# Binder replacements against the terminase small subunit

Target, the terminase small subunit: MATPAQIAEVRANTQEYVNVAPYTDEYISGLIDSYGITEAEHKIWIAKRNTVANLVDISEGGSSRKNSQLFEAYNKIVASYEDDGTSPSGRRAPRTRAIERA

Starting binder: SLKEEIRKVIREVKELLKELKRRIEELARERPEKARKVKILRIWLEYFEKVHKSLKEDFKEANQEEKLMEVFELLMELKELIEDLLRMINN

Modelled complex:
């Protein structure tokens, strides 16, 4: 079970400060327990990117450009977790083993 | 006027971006262990700078009230996002 300090670290690094759906303390704790702090953050940024992709699809005018630029920013954030090939989160092993067990 | 309000917010966003950049570099120097946070903040700064530039260009090309209002609303949203990030940068 993740500690409150671990949850707070994930919240600070993902900018999800409020305990409301979809990023409840329970949800974040589950991600930390399953994947560790760094991969939990990575997955949360991926989820946020997916939300923005939907906003781009339904937006118009200046909002569409802003949302497309926002999607690019999320892409860069997500990539920053992937470009650390030697990431402390153990990118090679824990992610693969977690997928096999699910 | 709406155009005068837009010019004012453009300037306010510019000053907020300067402050955000200063605060990010300060964090990078003072808390080297927060390299992940600094990397993410620099990505946000780049995004805000791109949006600010795009909105300035939209303002220069705007010839209708509806477009001017859209530019204004997006600038105010951008300002709020930057202010929120500045408030939370030390968390």
């Amino acid at each position: 079970m993740a500690t409150p300090a671990q949850i707070a670290e994930v919240r600070a690094n993902t900018q999800e400060y409020v305990n409301v759906a979809p990023y409840t303390d329970e949800y974040i704790s589950g991600l930390i327990d399953s994947y560790g702090i760094t991969e939990a953050e990575h997955k949360i940024w991926i989820a946020k990117r997916n939300t923005v992709a939907n906003l781009v699809d339904i937006s118009e005018g200046g909002s569409s450009r802003k949302n497309s630029q926002l999607f690019e920013a999320y892409n860069k954030i997500v990539a920053s977790y992937e470009d650390d090939g030697t990431s402390p989160s153990g990118r090679r092993a824990p992610r693969t083993r977690a997928i096999e067990r699910a | 006027s709406l155009k005068e309000e837009i010019r004012k917010v453009i300037r306010e966003v510019k000053e907020l971006l300067k402050e955000l950049k200063r605060r990010i570099e300060e964090l990078a120097r003072e808390r080297p262990e927060k390299a992940r946070k600094v990397k993410i903040l620099r990505i946000w700064l780049e995004y805000f700078e791109k949006v600010h530039k795009s909105l300035k260009e939209d303002f220069k090309e705007a010839n209708q009230e509806e477009k001017l209002m859209e530019v204004f609303e997006l600038l105010m949203e951008l300002k709020e996002l930057i202010e929120d990030l500045l408030r939370m940068i030390n968390n």

All structures here are modeled, so every effect on binding is a prediction rather than a measurement.

## Trial 1: R36N

Problem: The starting binder is the first parent, the design against which a replacement is judged. What happens when its R36, on helix 2, becomes asparagine?

Solution: R36N is predicted to weaken binding greatly. Arginine hydrogen-bonds to target S80, rests against Y81 and forms a salt bridge with D84, whereas the short, neutral asparagine only grazes S80 and Y81. Binder K39 also loses its salt bridge to target D84. These losses together may explain the cost in this parent, which keeps R36.

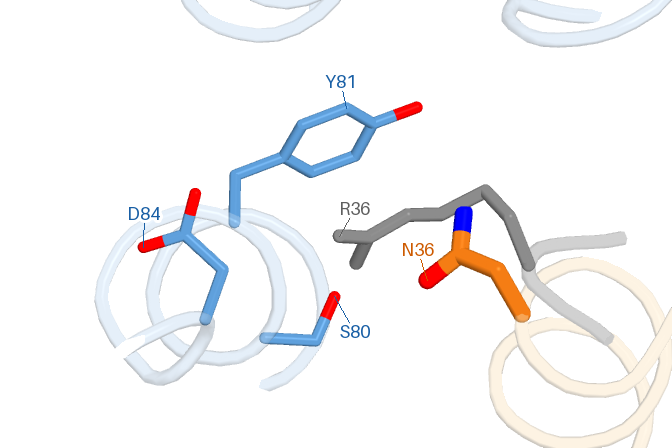
R36N is shown with the old side chain in gray, the new one in orange and target S80, Y81 and D84 in blue. In every panel, a dashed line is a polar contact in that particular model; the text goes by what most predictions agree on, which may be fewer bonds.

## Trial 2: M88H

Problem: How does histidine compare with methionine at binder position 88, near the end of helix 3?

Solution: M88H is computed to be highly favorable and is carried into the new parent. Both side chains lie against target Y17. Histidine's flat, polar ring may suit the tyrosine, but the contacts do not explain so large a gain, especially as some are lost elsewhere, including the salt bridge from binder K39 to target D84.

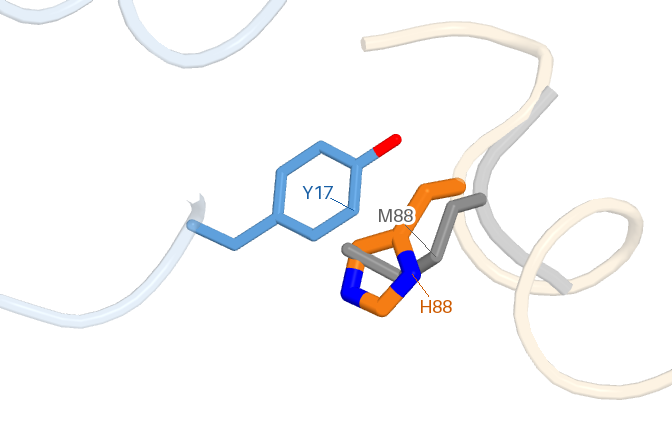
M88H is shown beside target Y17.

## Trial 3: H88L

Problem: What follows if the parent's new H88 becomes leucine?

Solution: H88L is predicted to diminish binding sharply, so H88 stays. Leucine still touches target Y17. Elsewhere, binder R36 and V51 gain contacts, while W44 stops packing against target Q15. Since methionine and leucine both fare poorly, simply placing a hydrophobic group against the tyrosine appears insufficient.

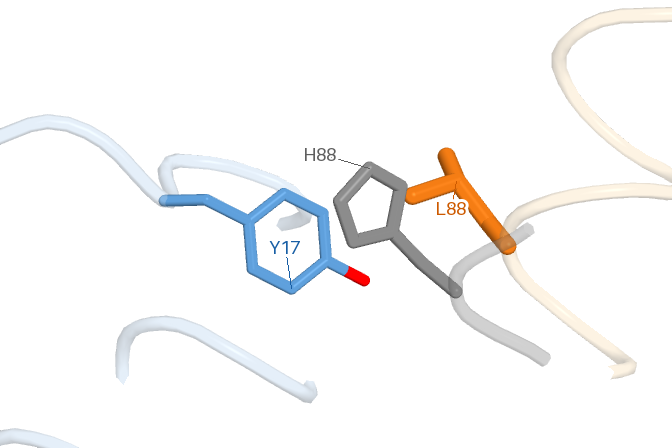
H88L is shown beside target Y17.

## Trial 4: Y47F

Problem: Binder Y47, on helix 2, lies against target Q69, L70 and A73. What is the effect of removing its hydroxyl group?

Solution: Y47F is computed to be unfavorable, and the parent retains tyrosine. Phenylalanine meets the same target residues, so the ring's contacts do not account for the difference. The hydroxyl may suit the polar surroundings, although it makes no steady hydrogen bond to the target in this parent.

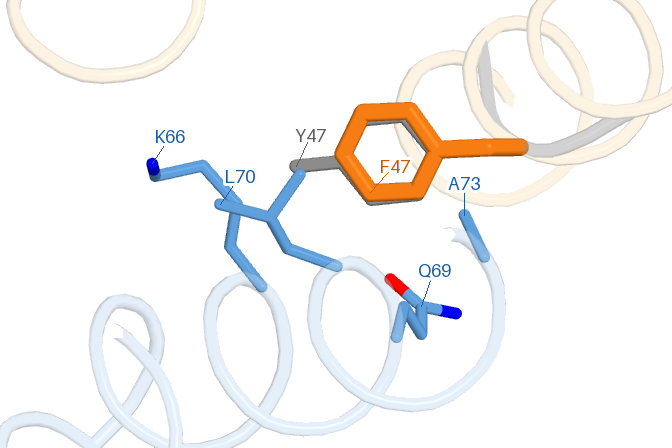
Y47F is shown with target K66, Q69, L70 and A73.

## Trial 5: L81E

Problem: Binder L81, on helix 3, has no lasting contact with the target. How does glutamate fare there?

Solution: L81E is predicted to strengthen binding and joins M88H in the parent. The glutamate forms a salt bridge with target K66, which already pairs with binder E77. That lysine also gains a hydrogen bond with binder Y47 and packs against V51 instead of L74. The added negative charge probably helps settle the lysine among these partners.

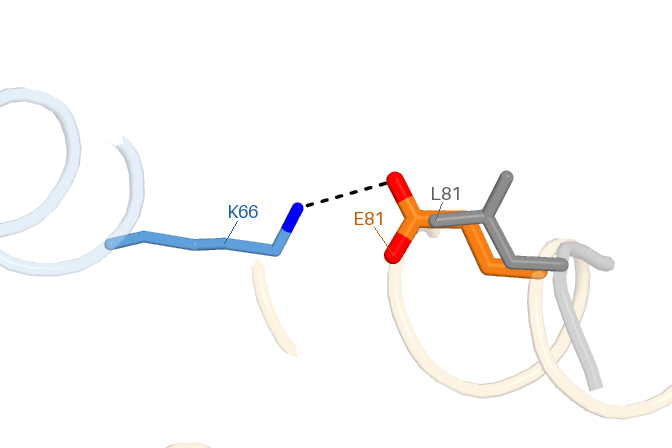
L81E is shown with target K66.

## Trial 6: L74M

Problem: Binder L74, on helix 3, now rests against target G62. What does a longer, more flexible methionine do?

Solution: L74M is computed to be about neutral and is not kept. Methionine preserves the contact with target G62 and reaches K66, but hydrogen bonds disappear between binder Y47 and target K66 and between binder R36 and target S80. The gain and losses may offset each other.

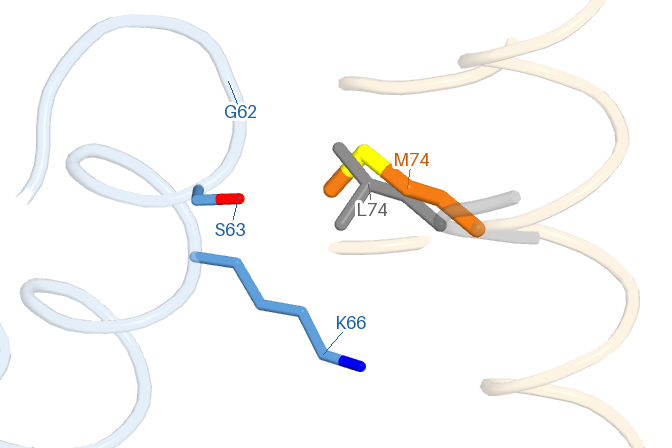
L74M is shown near target G62, S63 and K66.

## Trial 7: E46M

Problem: Binder E46, on helix 2, forms a salt bridge with target K76. How does an uncharged methionine compare?

Solution: E46M leaves predicted binding essentially unchanged, and the parent keeps E46. Methionine only brushes target K76, and binder Y47 loses its hydrogen bond to target K66. The original salt bridge seems to contribute little, as is common when water competes for charged groups.

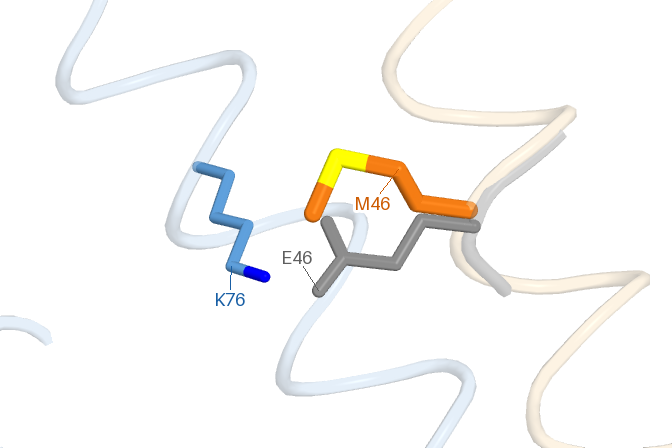
E46M is shown beside target K76.

## Trial 8: V51E

Problem: What results from putting glutamate in place of binder V51, which sits on helix 2 against target K66 and Q69?

Solution: V51E is predicted neither to boost nor to diminish binding appreciably, so valine remains. Glutamate makes a salt bridge with target R65 and still touches K66. However, it gives up the packing against target Q69, and binder Y47 and S54 lose their hydrogen bonds to the target. The new charge pair may merely repay those losses.

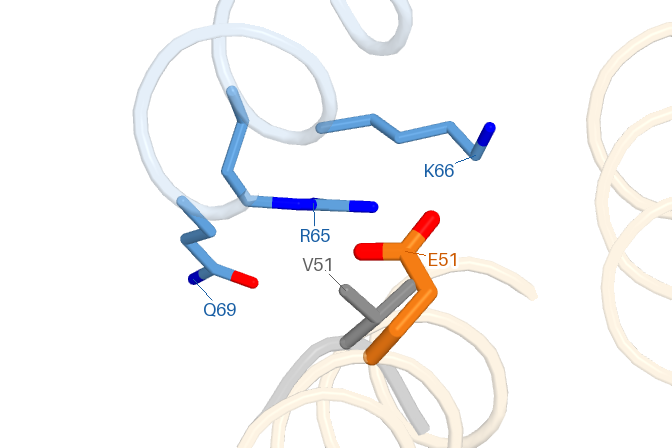
V51E is shown with target R65, K66 and Q69.

## Trial 9: R36V

Problem: With H88 and E81 in the parent, what happens when binder R36 becomes a small, branched valine?

Solution: R36V is computed to be roughly neutral and is not adopted. The hydrogen bonds to target S80 and the salt bridge with D84 vanish, leaving faint contact with N13, E41 and Y81. Arginine's interactions therefore look dispensable here. The contacts do not explain why valine is tolerated when asparagine is not, and both the side chain and the parent differ between those trials.

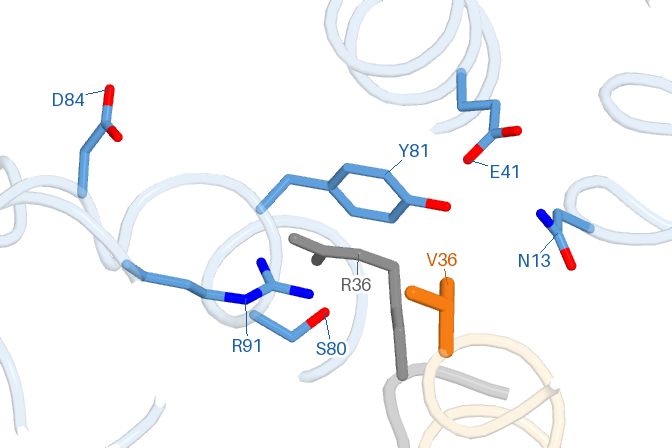
R36V is shown with target N13, E41, S80, Y81, D84 and R91.

## Trial 10: K50R

Problem: Binder K50, on helix 2, lies near target K76, another positive residue. Does exchanging it for arginine matter?

Solution: K50R has little predicted effect on binding, and the parent is unchanged. Arginine escapes the close approach to target K76 and forms a salt bridge with E72. That looks like better charge matching, but such flexible side chains may gain little from being held in a pair.

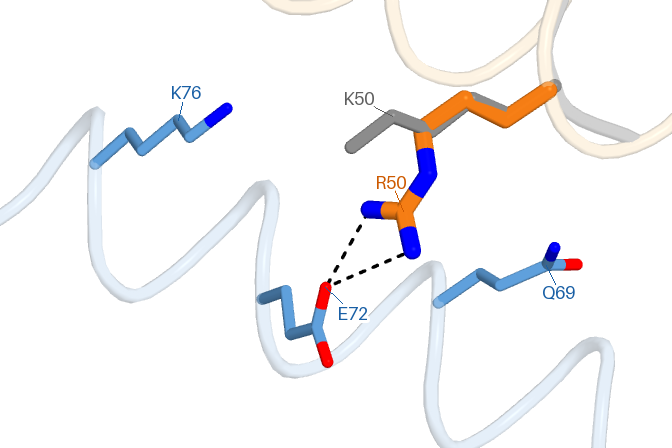
K50R is shown with target Q69, E72 and K76.

## Trial 11: I43V

Problem: Binder I43, on helix 2, nestles against target A73, K76 and I77. What comes of trimming it to valine?

Solution: I43V is computed to make no real difference, so I43 stays. Valine is smaller by a methylene group but touches the same target residues. Either branched, nonpolar side chain appears able to cover this patch of the target helix.

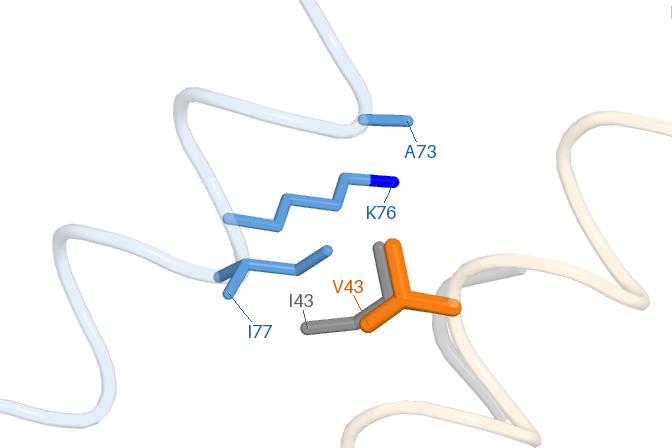
I43V is shown against target A73, K76 and I77.

## Trial 12: E77Y

Problem: How does the design respond when binder E77, on helix 3 beside target K66, becomes tyrosine?

Solution: E77Y is predicted to weaken binding and is set aside. The ring lies against target K66 but cannot replace the salt bridge. Contacts around that lysine also shift: binder Y47 and V51 let go of it, while L74 moves onto it from target G62. Together with L81E, this suggests that the lysine is better served by negative charge than by packing alone.

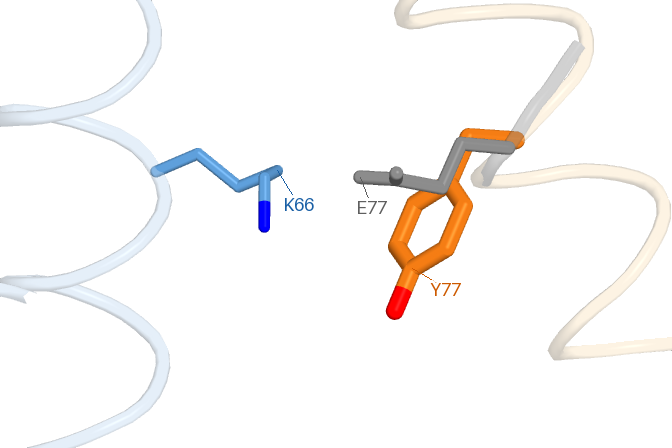
E77Y is shown beside target K66.

## Trial 13: K50N

Problem: What if binder K50 loses its charge altogether and becomes asparagine?

Solution: K50N leaves predicted binding about where it is, and lysine is retained. Asparagine removes the like-charge encounter with target K76 and makes only glancing contact with Q69. With lysine, arginine and asparagine all faring alike, this position probably contributes little.

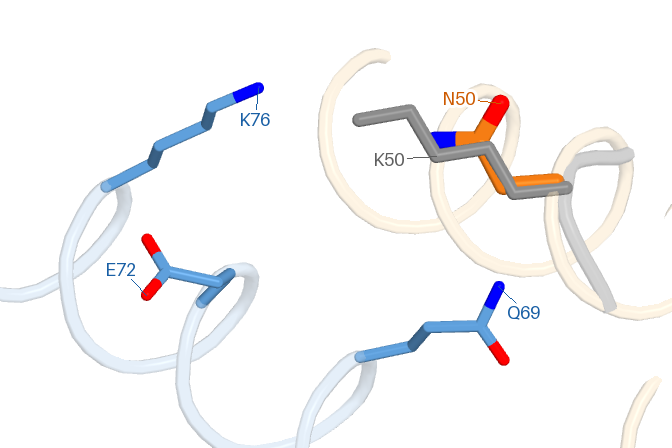
K50N is shown with target Q69, E72 and K76.

## Trial 14: I40M

Problem: Binder I40, on helix 2, meets the hydrophobic target residues W45 and I77. How does unbranched methionine perform in its place?

Solution: I40M is computed to be neither favorable nor unfavorable, so the parent keeps isoleucine. Methionine maintains those contacts and extends to target Q15, while binder R36 loses a hydrogen bond to target S80. The patch seems to accept either nonpolar shape, with no net reward for extra reach.

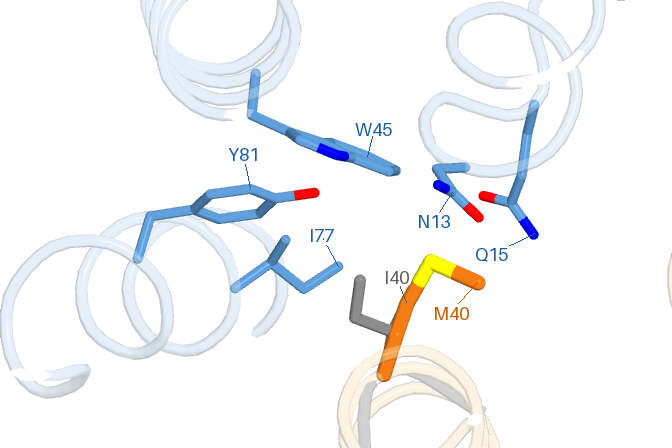
I40M is shown among target N13, Q15, W45, I77 and Y81.

## Trial 15: H88V

Problem: What is the effect of valine at binder position 88, where histidine faces target Y17?

Solution: H88V is predicted to leave binding much the same, and H88 remains. Valine also rests against target Y17, and binder K50 gains a salt bridge with target E72. A ring is thus apparently not required. Compact side chains may fit better than methionine or leucine, but those are compared in an earlier parent, and the contacts do not settle the matter.

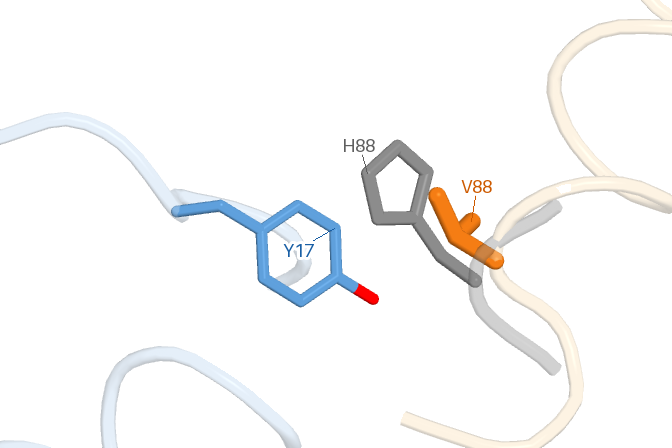
H88V is shown beside target Y17.

## Trial 16: R36E

Problem: What happens when the charge at binder position 36 is reversed, from arginine to glutamate?

Solution: R36E is predicted to diminish binding, so arginine stays. Glutamate loses the interactions with target S80 and Y81 and puts a negative charge near D84, formerly a salt-bridge partner. Because valine gives up arginine's bonds in this same parent at no evident cost, repulsion is a plausible cause.

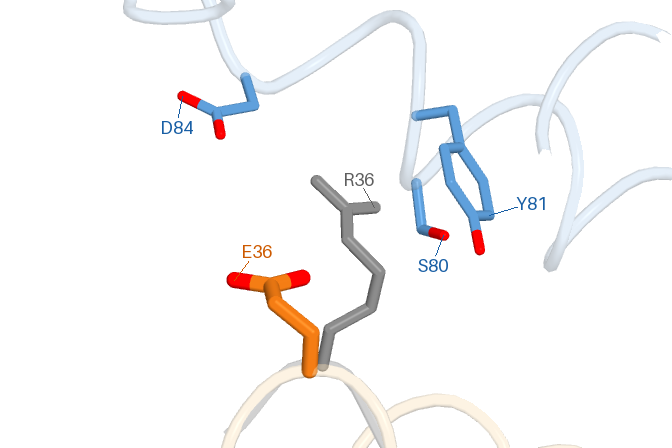
R36E is shown with target S80, Y81 and D84.

## Trial 17: S54Q

Problem: Binder S54, on helix 2, touches target R65 and hydrogen-bonds to Q69. How does the longer glutamine compare?

Solution: S54Q is computed to be close to neutral and is not carried forward. Glutamine stays against target R65 but drops the bond to Q69, and binder R36 loses a hydrogen bond to target S80. The serine's hydrogen bond appears to be a minor contributor.

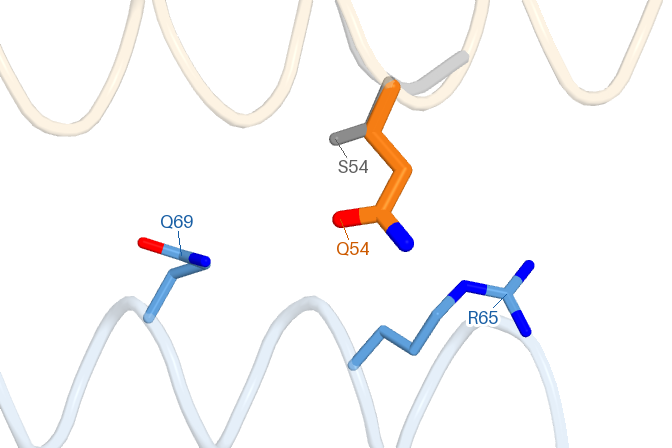
S54Q is shown with target R65 and Q69.

## Trial 18: W44L

Problem: Binder W44, on helix 2, hydrogen-bonds to target Q15 and packs against Q15, W45, L70, A73, Y74 and I77. What does replacing it with leucine do?

Solution: W44L is predicted to boost binding and enters the parent. Of tryptophan's partners, leucine keeps only target I77. New packing appears elsewhere, however: binder K37 meets target A12, binder I40 meets target N13, and binder E77 lies against target K66. The bulky tryptophan may hold the surfaces slightly apart, with leucine letting its neighbors settle closer. A residue with many contacts is not necessarily the best fit.

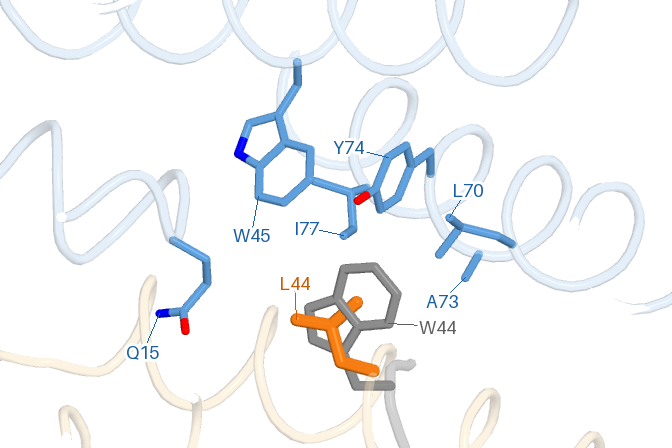
W44L is shown among target Q15, W45, L70, A73, Y74 and I77.

## The resulting design

The best design overall combines W44L+L81E+M88H and is predicted to bind far more strongly than the starting binder, with a confidently modeled interface.

Final binder: SLKEEIRKVIREVKELLKELKRRIEELARERPEKARKVKILRILLEYFEKVHKSLKEDFKEANQEEKLMEVFELLMELKEEIEDLLRHINN

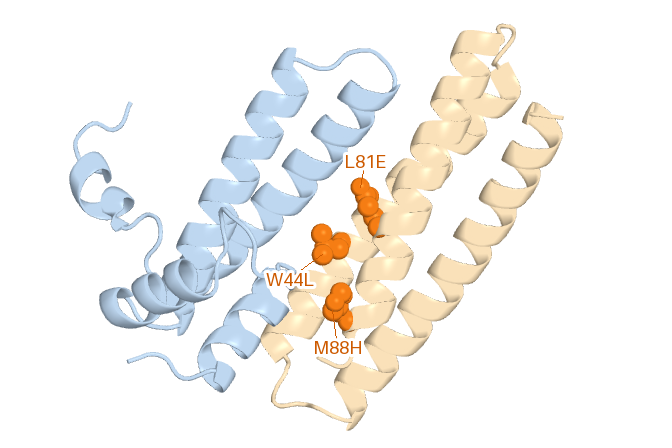
The whole final complex is shown with the target in pale blue, the binder in pale orange and the side chains that differ from the start as orange spheres.

## What this target wants from a binder

Along binder helix 2, the predictions favor moderately sized nonpolar side chains at positions 40, 43 and 44, which together cover target W45, A73 and I77. Methionine is tolerated at 40 and valine at 43, while leucine is preferred to the bulkier tryptophan at 44. Binder position 47 does better with tyrosine than with phenylalanine.

Around target K66, the predictions favor negative charge, supplied by glutamates at binder positions 77 and 81. Opposite target Y17, they favor histidine at binder position 88, where the final model also shows a backbone hydrogen bond. Valine is a comparable alternative there. Near target D84, binder position 36 suits arginine, although valine does about as well once H88 and E81 are present.

The choices predicted to be poorer are asparagine or glutamate at binder position 36, phenylalanine at 47, tyrosine at 77, leucine at 81, and methionine or leucine at 88. The replacements tried at binder positions 46, 50, 51, 54 and 74 change little, even when they make or break a salt bridge, so an added contact alone is no reason to expect stronger binding.